# Minibinder design against a PTS EIIB type-1 domain-containing protein

The target is a PTS EIIB type-1 domain-containing protein from Gammaproteobacteria.

Target sequence: MVSLKSFLHHVTRPQPATTQTLTEEEREQIARLVADFGGQENIESVDACMTRLRVKVKELTRVDTEALQSEGALGVIILGQEVHAIFGKQSDALRKLLDERFRNA

Starting binder: SQAAIQAAINSIRDAIAFLNRMVRRLERARGQAQEDLVAIVLDTINLLHELIDHLRAQGGDGREARQAVRQAHQAMRNARRVVRRVQQ

The two are predicted to dock like this:
Amino acid sequence: MVSLKSFLHHVTRPQPATTQTLTEEEREQIARLVADFGGQENIESVDACMTRLRVKVKELTRVDTEALQSEGALGVIILGQEVHAIFGKQSDALRKLLDERFRNA
Amino acid sequence: SQAAIQAAINSIRDAIAFLNRMVRRLERARGQAQEDLVAIVLDTINLLHELIDHLRAQGGDGREARQAVRQAHQAMRNARRVVRRVQQ
Repeated sequence: MVSLKSFLHHVTRPQPATTQTLTEEEREQIARLVADFGGQENIESVDACMTRLRVKVKELTRVDTEALQSEGALGVIILGQEVHAIFGKQSDALRKLLDERFRNA
Repeated sequence: SQAAIQAAINSIRDAIAFLNRMVRRLERARGQAQEDLVAIVLDTINLLHELIDHLRAQGGDGREARQAVRQAHQAMRNARRVVRRVQQ
């Protein structure tokens, strides 16, 4: 049984990007998403709305939109230097995980 | 070209019309999975409107217009696949 105190310490602490609450699959998924956007150095910012992830990138040619769709994006629309990937309800959770990876990089 | 941009806008409008019909079909169904799907399709529609605005504002070349049409059609196809799975 996972303790509520342990869970809250993980969720509310600003430091650790990776913890026991993330599955190995989730950690690998985030690593693949970073690669799909062209690597950590290609990502300028990550944001989300209700159903989509918005990622500003330096070089659009490094973004693999087919891979993003394989990761579960319903569609990928490019608006200027922003890549909009429609991940549905998981979009904000993915944004938070990506933000933590950049803060600890 | 201007003609390529306008053709792309028209094609994207057709995708929006299809997605709006899909929303109306989904709204006749009931359930939480249906509600989540409606939200996704509505956001897709909003994003396609933003894509049209972007094409009008930037002018762009034919390559950008063709990419926009491919992106819109891919989103429409994927939405149809997901909706079909839910309705089974």

Every structure and binding outcome below comes from computation, not experiment.

## Round 1: H54R

Binder H54, on helix 2, packs against L79 on a target strand. The arginine replacement ranks worse, and the starting design remains the baseline. The variant has no reliable predicted pose, so contacts cannot explain the result.

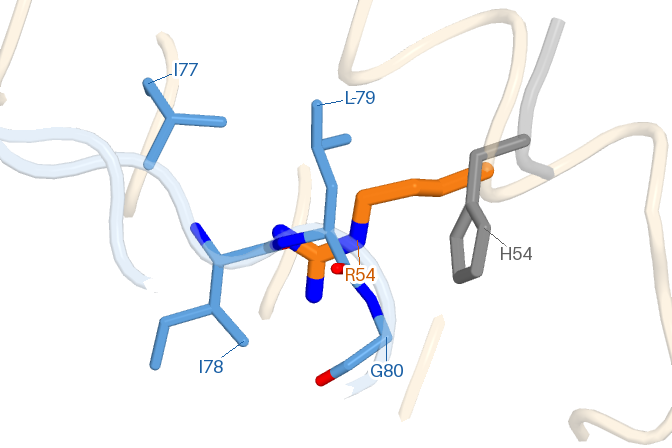
H54R laid onto the baseline pose near target I77, L79 and G80, with the old side chain gray, the new one orange and target residues blue. Only one of the repeated predictions is pictured each time, with dashes for its possible hydrogen bonds; a bond that most other predictions lack is treated as absent in the text.

## Round 2: D36N/A39G/Q74R

On helix 2, D36 forms a salt bridge with target K89 and A39 grazes target T51. On helix 3, Q74 hydrogen-bonds to target Q69.

The calculation disfavors the combination. Neutral N36 still rests against K89 but cannot pair with its charge, G39 stays marginal, and R74 only brushes target T65 and Q69. The pose shifts, and binder N78 also loses its hydrogen bond to Q69. The missing polar contacts are a plausible cost, though no replacement is tested alone.

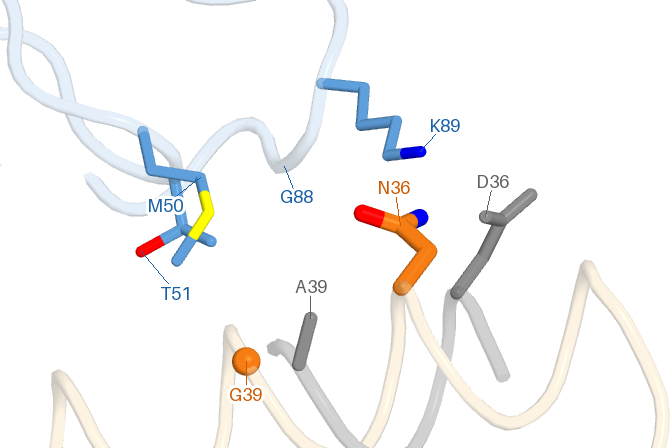
D36N and A39G with target M50, T51, G88 and K89.

## Round 3: D36V/I40N/H54Y

All three positions lie on helix 2: D36 pairs with target K89, I40 packs on target loop residues T51 and G88, and H54 lies against target L79.

This set is expected to hurt binding. V36 hardly reaches K89, N40 contacts target L74 and I86 instead of the loops, and Y54 meets target G80 in place of L79. Losing a charge pair and placing an amide against nonpolar side chains may both contribute.

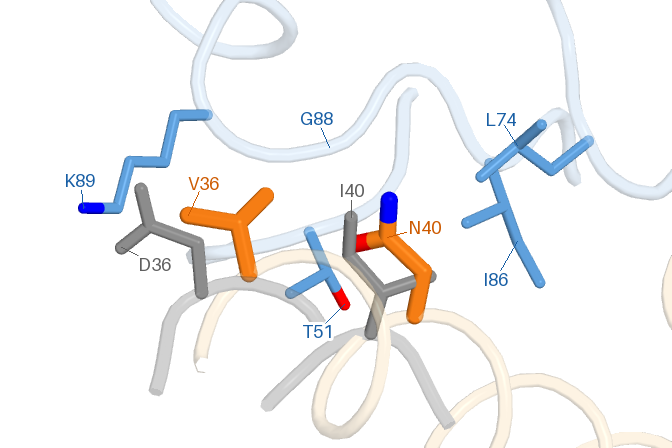
I40N and D36V with target T51, L74, I86, G88 and K89.

## Round 4: Q2R

Q2, at the start of binder helix 1, has no consistent contact with the target. The ranking is essentially unchanged, and the baseline stays. R2 finds no partner either, which probably explains why the added charge matters so little.

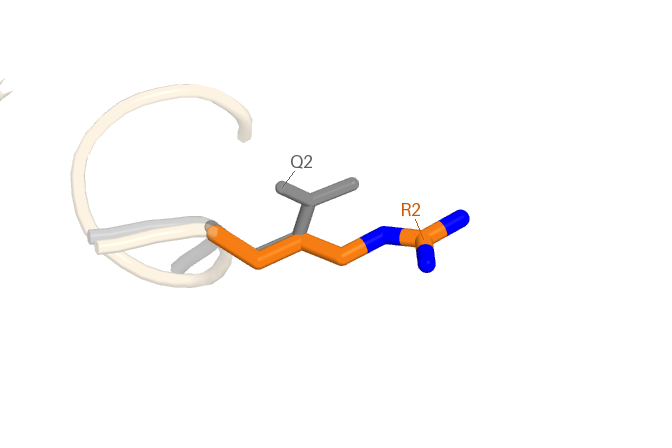
Q2R, with no target residue close enough to draw.

## Round 5: Q71R

Q71, on helix 3, packs on target I77 and hydrogen-bonds to the backbone of target I78.

Arginine is favored by the calculation, and Q71R becomes the baseline. R71 gives up the hydrogen bond and packs on I78, while binder L48 gains contact with I77. The long aliphatic stem of arginine may suit I78 and leave I77 available to the leucine, improving nonpolar coverage of this strand.

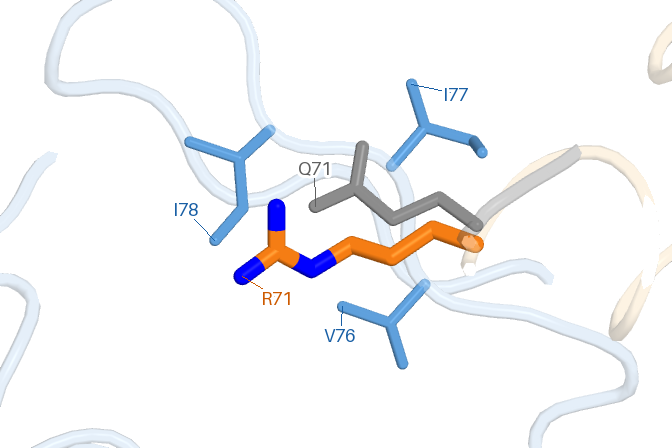
Q71R in superposed binders beside target V76, I77 and I78.

## Round 6: E50D

E50, on helix 2, forms a salt bridge with R52 on a target strand. Aspartate ranks far worse and is not kept. No dependable pose emerges, but since the charge is preserved, a reasonable inference is that the carboxylate needs glutamate's extra methylene to reach R52.

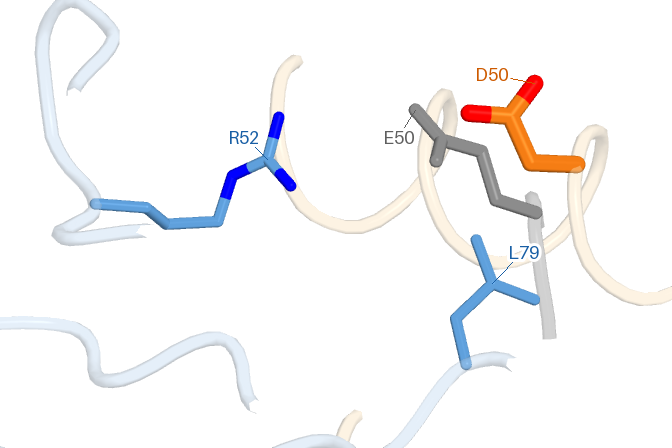
E50D with target R52 and L79.

## Round 7: R71H/Q74E/N78H

Along helix 3, R71 packs on target I78 and Q74 hydrogen-bonds to target Q69. N78 hydrogen-bonds to both Q69 and the backbone of target L74, and packs on target V2 and L74.

The calculation strongly disfavors these replacements. H71 sits on I77, E74 only skims Q69 and target V76, and H78 keeps its L74 contacts but not the bond to Q69. Binder L48 and L51 come away from I77, and binder L47 from target I86. Weaker polar anchoring and thinner leucine packing probably share the blame.

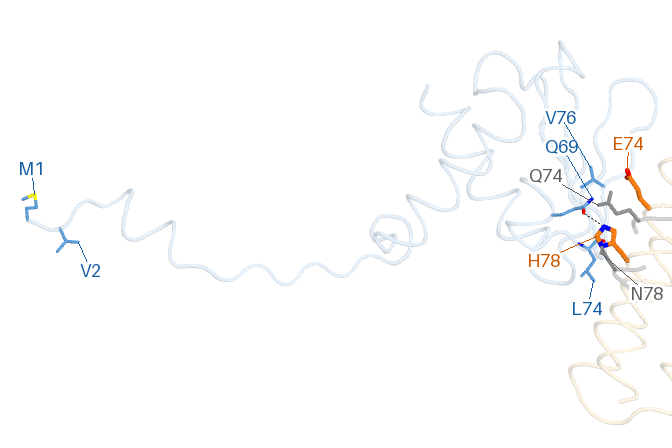
N78H and Q74E with target V2, Q69, L74 and V76.

## Round 8: L37W/E50I/R81Q

L37 on helix 2 and R81 on helix 3 lightly touch the target's N-terminal segment, at F7 and at M1 and L4 respectively. E50 pairs with target R52.

The variant ranks far worse and cannot be placed on the target with confidence. Isoleucine cannot form the salt bridge, which fits the sensitivity seen with E50D, but the bulky tryptophan or R81Q could also be responsible.

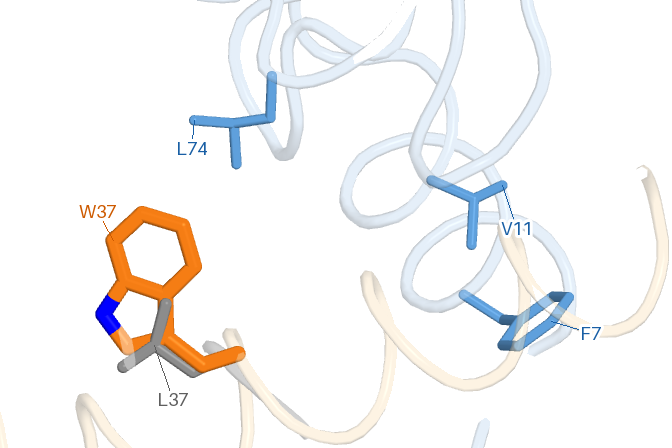
L37W with target F7, V11 and L74.

## Round 9: R71Q/Q74R/A75S

On helix 3, R71 lies against target I78, Q74 hydrogen-bonds to target Q69, and A75 grazes target L74 and G75.

Together the replacements are expected to hurt. Q71 returns to target I77, R74 packs on Q69 without a hydrogen bond, and S75 makes only faint contact along target L74 to I77. Undoing the round 5 replacement probably costs something, though the other two are not ruled out.

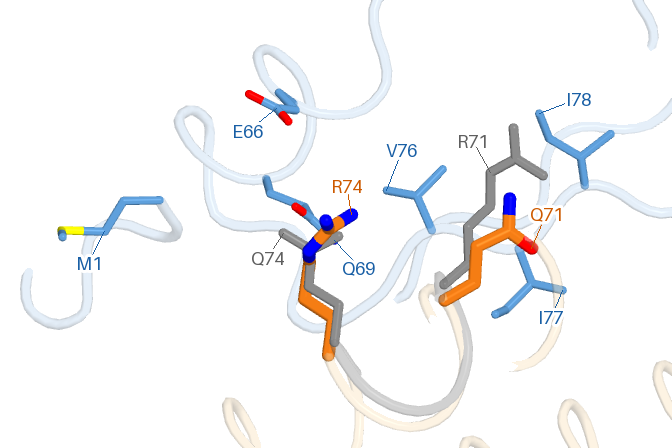
R71Q and Q74R with target Q69, V76, I77 and I78.

## Round 10: H54Y/R71Q/N78Y

H54 packs on target L79 and R71 on target I78, while N78 hydrogen-bonds to target Q69 and the target L74 backbone.

This combination ranks far below the baseline. Y54 covers L79 and target G80, and Q71 regains its backbone bond to I78, but Y78 only packs on L74. The pose shifts, costing binder D43 its packing on target R52, and binder T44 and L47 theirs on target I86. The local gains apparently cannot offset these losses and the missing N78 hydrogen bonds.

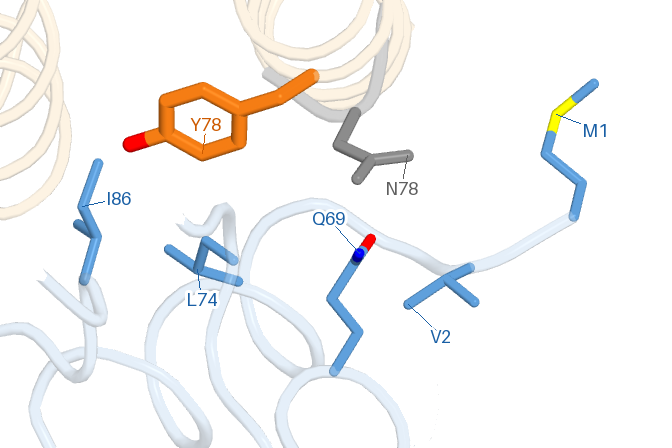
N78Y with target V2, Q69, L74 and I86.

## Round 11: H54R

H54 still packs on target L79, and arginine is now tried in the baseline carrying R71. It is strongly disfavored by the calculation. As in round 1, the predicted pose is too uncertain to supply a structural reason.

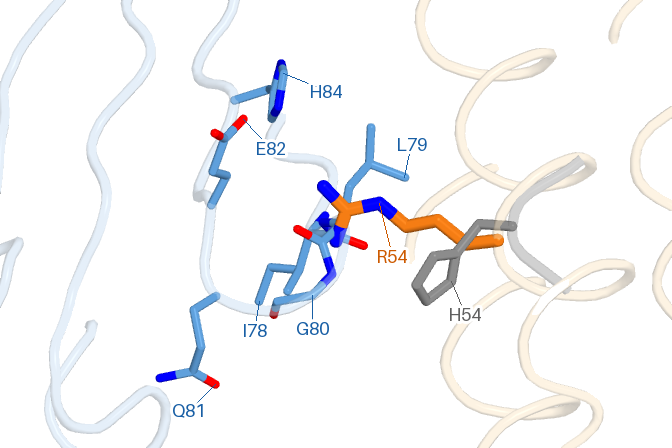
H54R laid onto the baseline pose near target L79, G80, E82 and H84.

## Round 12: D36E/R81H/V82T

D36 forms its salt bridge with target K89. Near the end of helix 3, R81 brushes target M1 and L4, and V82 packs on target L4 and F7.

The set ranks worse. E36 preserves the salt bridge, but H81 has no stable contact, and T82 leaves L4 and F7 and only grazes target L74. With the charge pair intact, lost nonpolar packing on the target's N-terminal segment is the likelier explanation.

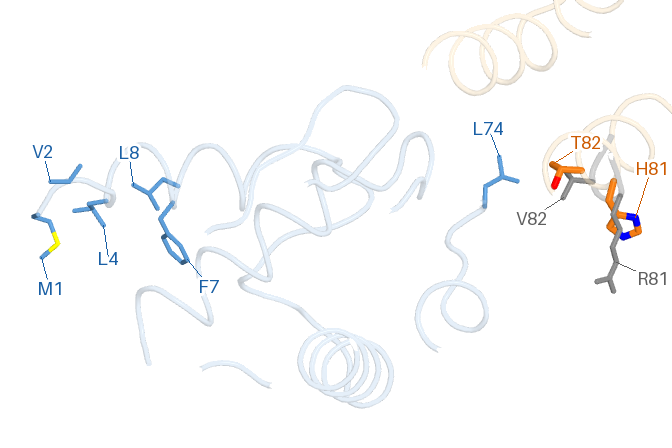
V82T and R81H with target M1, L4, F7 and L74.

## Round 13: R71N/V82G/R85K

These helix 3 residues all make packing contacts: R71 with target I78, V82 with target L4 and F7, and R85 with L4.

The replacements are expected to hurt binding badly. In a shifted pose, N71 packs on target I77 and hydrogen-bonds to the target V76 backbone, while G82 and K85 make no lasting contact. Binder A79 also leaves target L74. The end of the helix seems to lose its hold, and glycine may destabilize the helix itself.

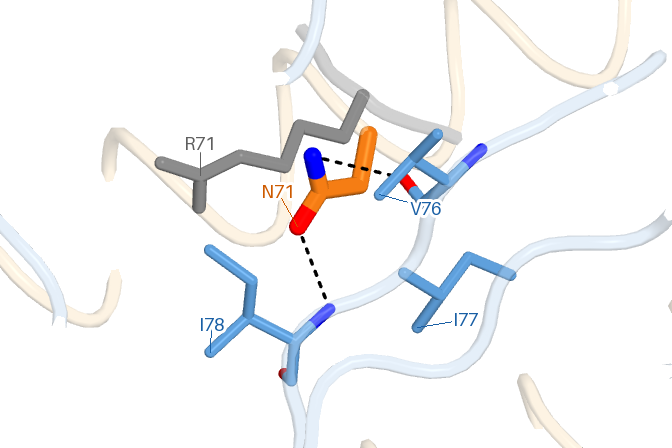
R71N with target V76, I77 and I78.

## Round 14: A75S

A75, on helix 3, makes only light contact with target strand residues L74 and G75. Serine ranks far worse. Its contacts remain faint, extending to target V76 and I77, and do not account for so large a drop. One possibility is that a hydroxyl without a hydrogen-bond partner is costly beside this nonpolar strand.

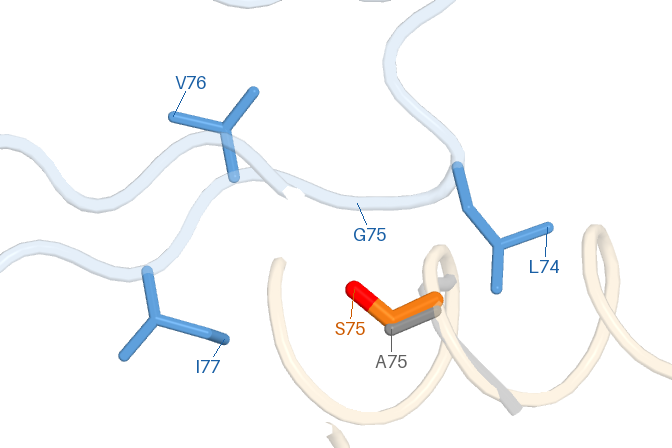
A75S with target L74, G75, V76 and I77.

## Round 15: E50K

This replacement reverses the charge of E50, the helix 2 partner of target R52. The calculation heavily disfavors it and yields no trustworthy pose. Lysine would be expected to repel R52. Taken with the aspartate and isoleucine variants, this suggests that the position needs both negative charge and sufficient reach.

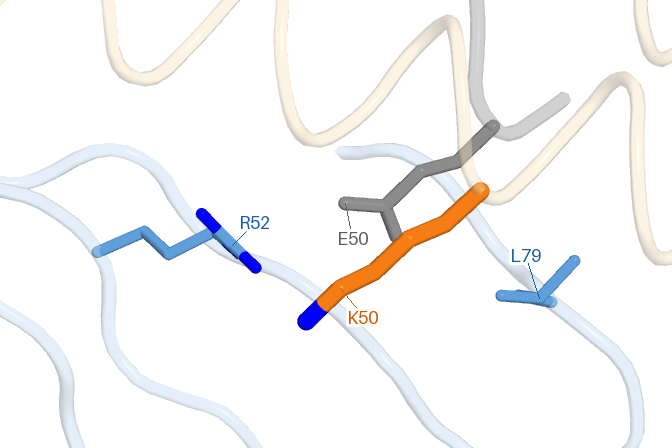
E50K with target R52 and L79.

## Round 16: A4K/A33E/H54R

A4, on helix 1, has no regular target contact. On helix 2, A33 grazes target T12 and H54 packs on target L79.

The combination ranks far better and becomes the baseline. Neither K4 nor E33 holds a contact with the target, while binder R54 packs on L79 and target G80. The pose shifts and brings in helix 1: S11 hydrogen-bonds to the target I78 backbone, A15 packs on target I77, and F18 packs on target L74. In exchange, binder D43 loses its packing on target R52, and binder T44 and L47 leave target I86.

Recruiting helix 1 probably explains the gain. H54R alone is strongly disfavored on the same baseline in round 11, so the result depends on A4K, A33E or both. The contacts do not reveal how they promote the shift.

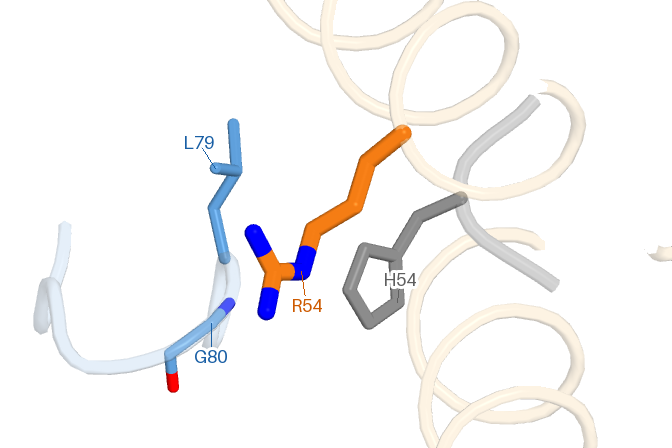
H54R with target L79 and G80.

## Round 17: D36Y/I40Q/R54K

On helix 2, D36 pairs with target K89, I40 packs on target T51 and G88, and binder R54 covers target L79 and G80.

This variant ranks far worse. Y36 touches K89 without a salt bridge, Q40 hydrogen-bonds to T51 but leaves G88, and K54 retains only L79. Binder D43 loses its bond to the T51 backbone, and binder E50 loses its salt bridges to target R52 and target R54. The broken charge pairs likely outweigh the new hydrogen bond, although no single replacement can be blamed.

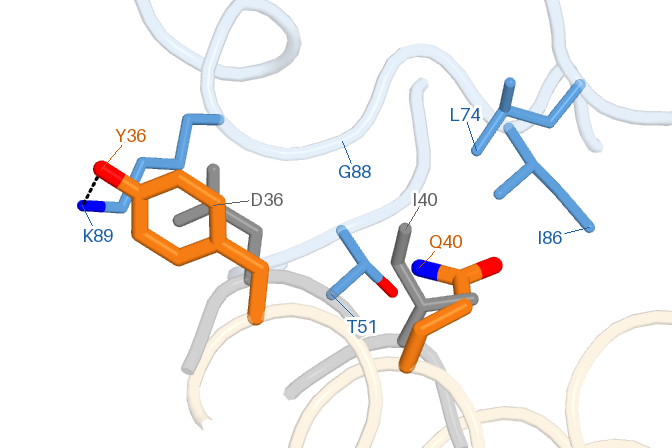
I40Q and D36Y with target T51, G88 and K89.

## Round 18: L51E

L51, on helix 2, packs against target strand residues I77 and L79. Glutamate is disfavored, leaving the baseline unchanged. E51 keeps L79 but loses I77, and binder E50 no longer pairs with target R54. A carboxylate probably suits this hydrophobic patch poorly, and new packing between binder A39 and target M50 does not appear to compensate.

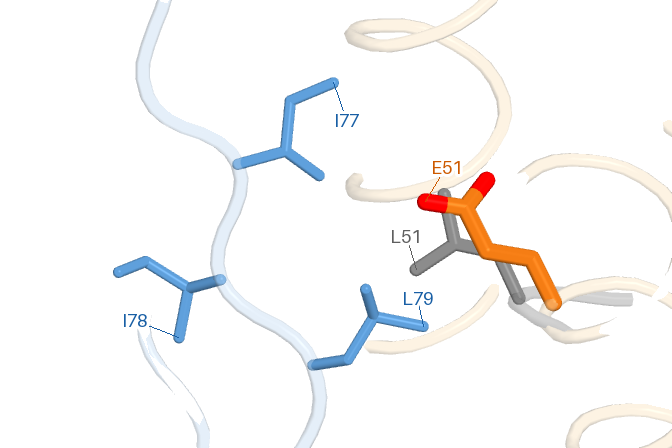
L51E with target I77, I78 and L79.

## Final design and what the predictions favor

The best design is the round 16 baseline, carrying A4K/A33E/H54R/Q71R. It ranks far better than the start, and its interface is confidently predicted.

Final binder: SQAKIQAAINSIRDAIAFLNRMVRRLERARGQEQEDLVAIVLDTINLLHELIDRLRAQGGDGREARQAVRRAHQAMRNARRVVRRVQQ

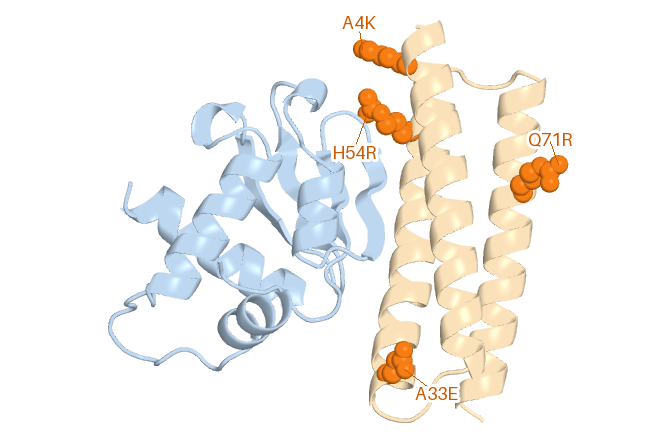
The final complex, with the target pale blue, the binder pale orange and side chains that differ from the start as orange spheres.

The predictions favor acidic residues on binder helix 2 facing the target's basic side chains. D36 pairs with target K89, D43 pairs with target R52 and hydrogen-bonds to target T51, and E50 pairs with target R52 and R54. Position 50 has the clearest requirement, a full-length glutamate.

They also favor nonpolar packing on the target's strands and adjoining loops. Binder L47 lies on target R52, I77 and H84, binder L51 on target I77 and L79, and binder I40 on target T51 and G88. From helix 1, small A15 sits on target I77, aromatic F18 covers target L74, G75 and I86, and the S11 side chain offers a polar group where that residue bonds to the target I78 backbone.

Two arginines depend on context. Binder R54 packs on target L79 and G80 but is favored only alongside A4K/A33E. Binder R71 is favored in the earlier pose, yet helix 3 is not among the main contacts of the final one.

The calculations argue against shortening or reversing the charge of binder E50, putting an acid at binder 51 and, in the earlier pose, serine at binder 75. Removing the acid at binder 36 or making binder 40 polar also looks unfavorable, though both are tested only in combinations.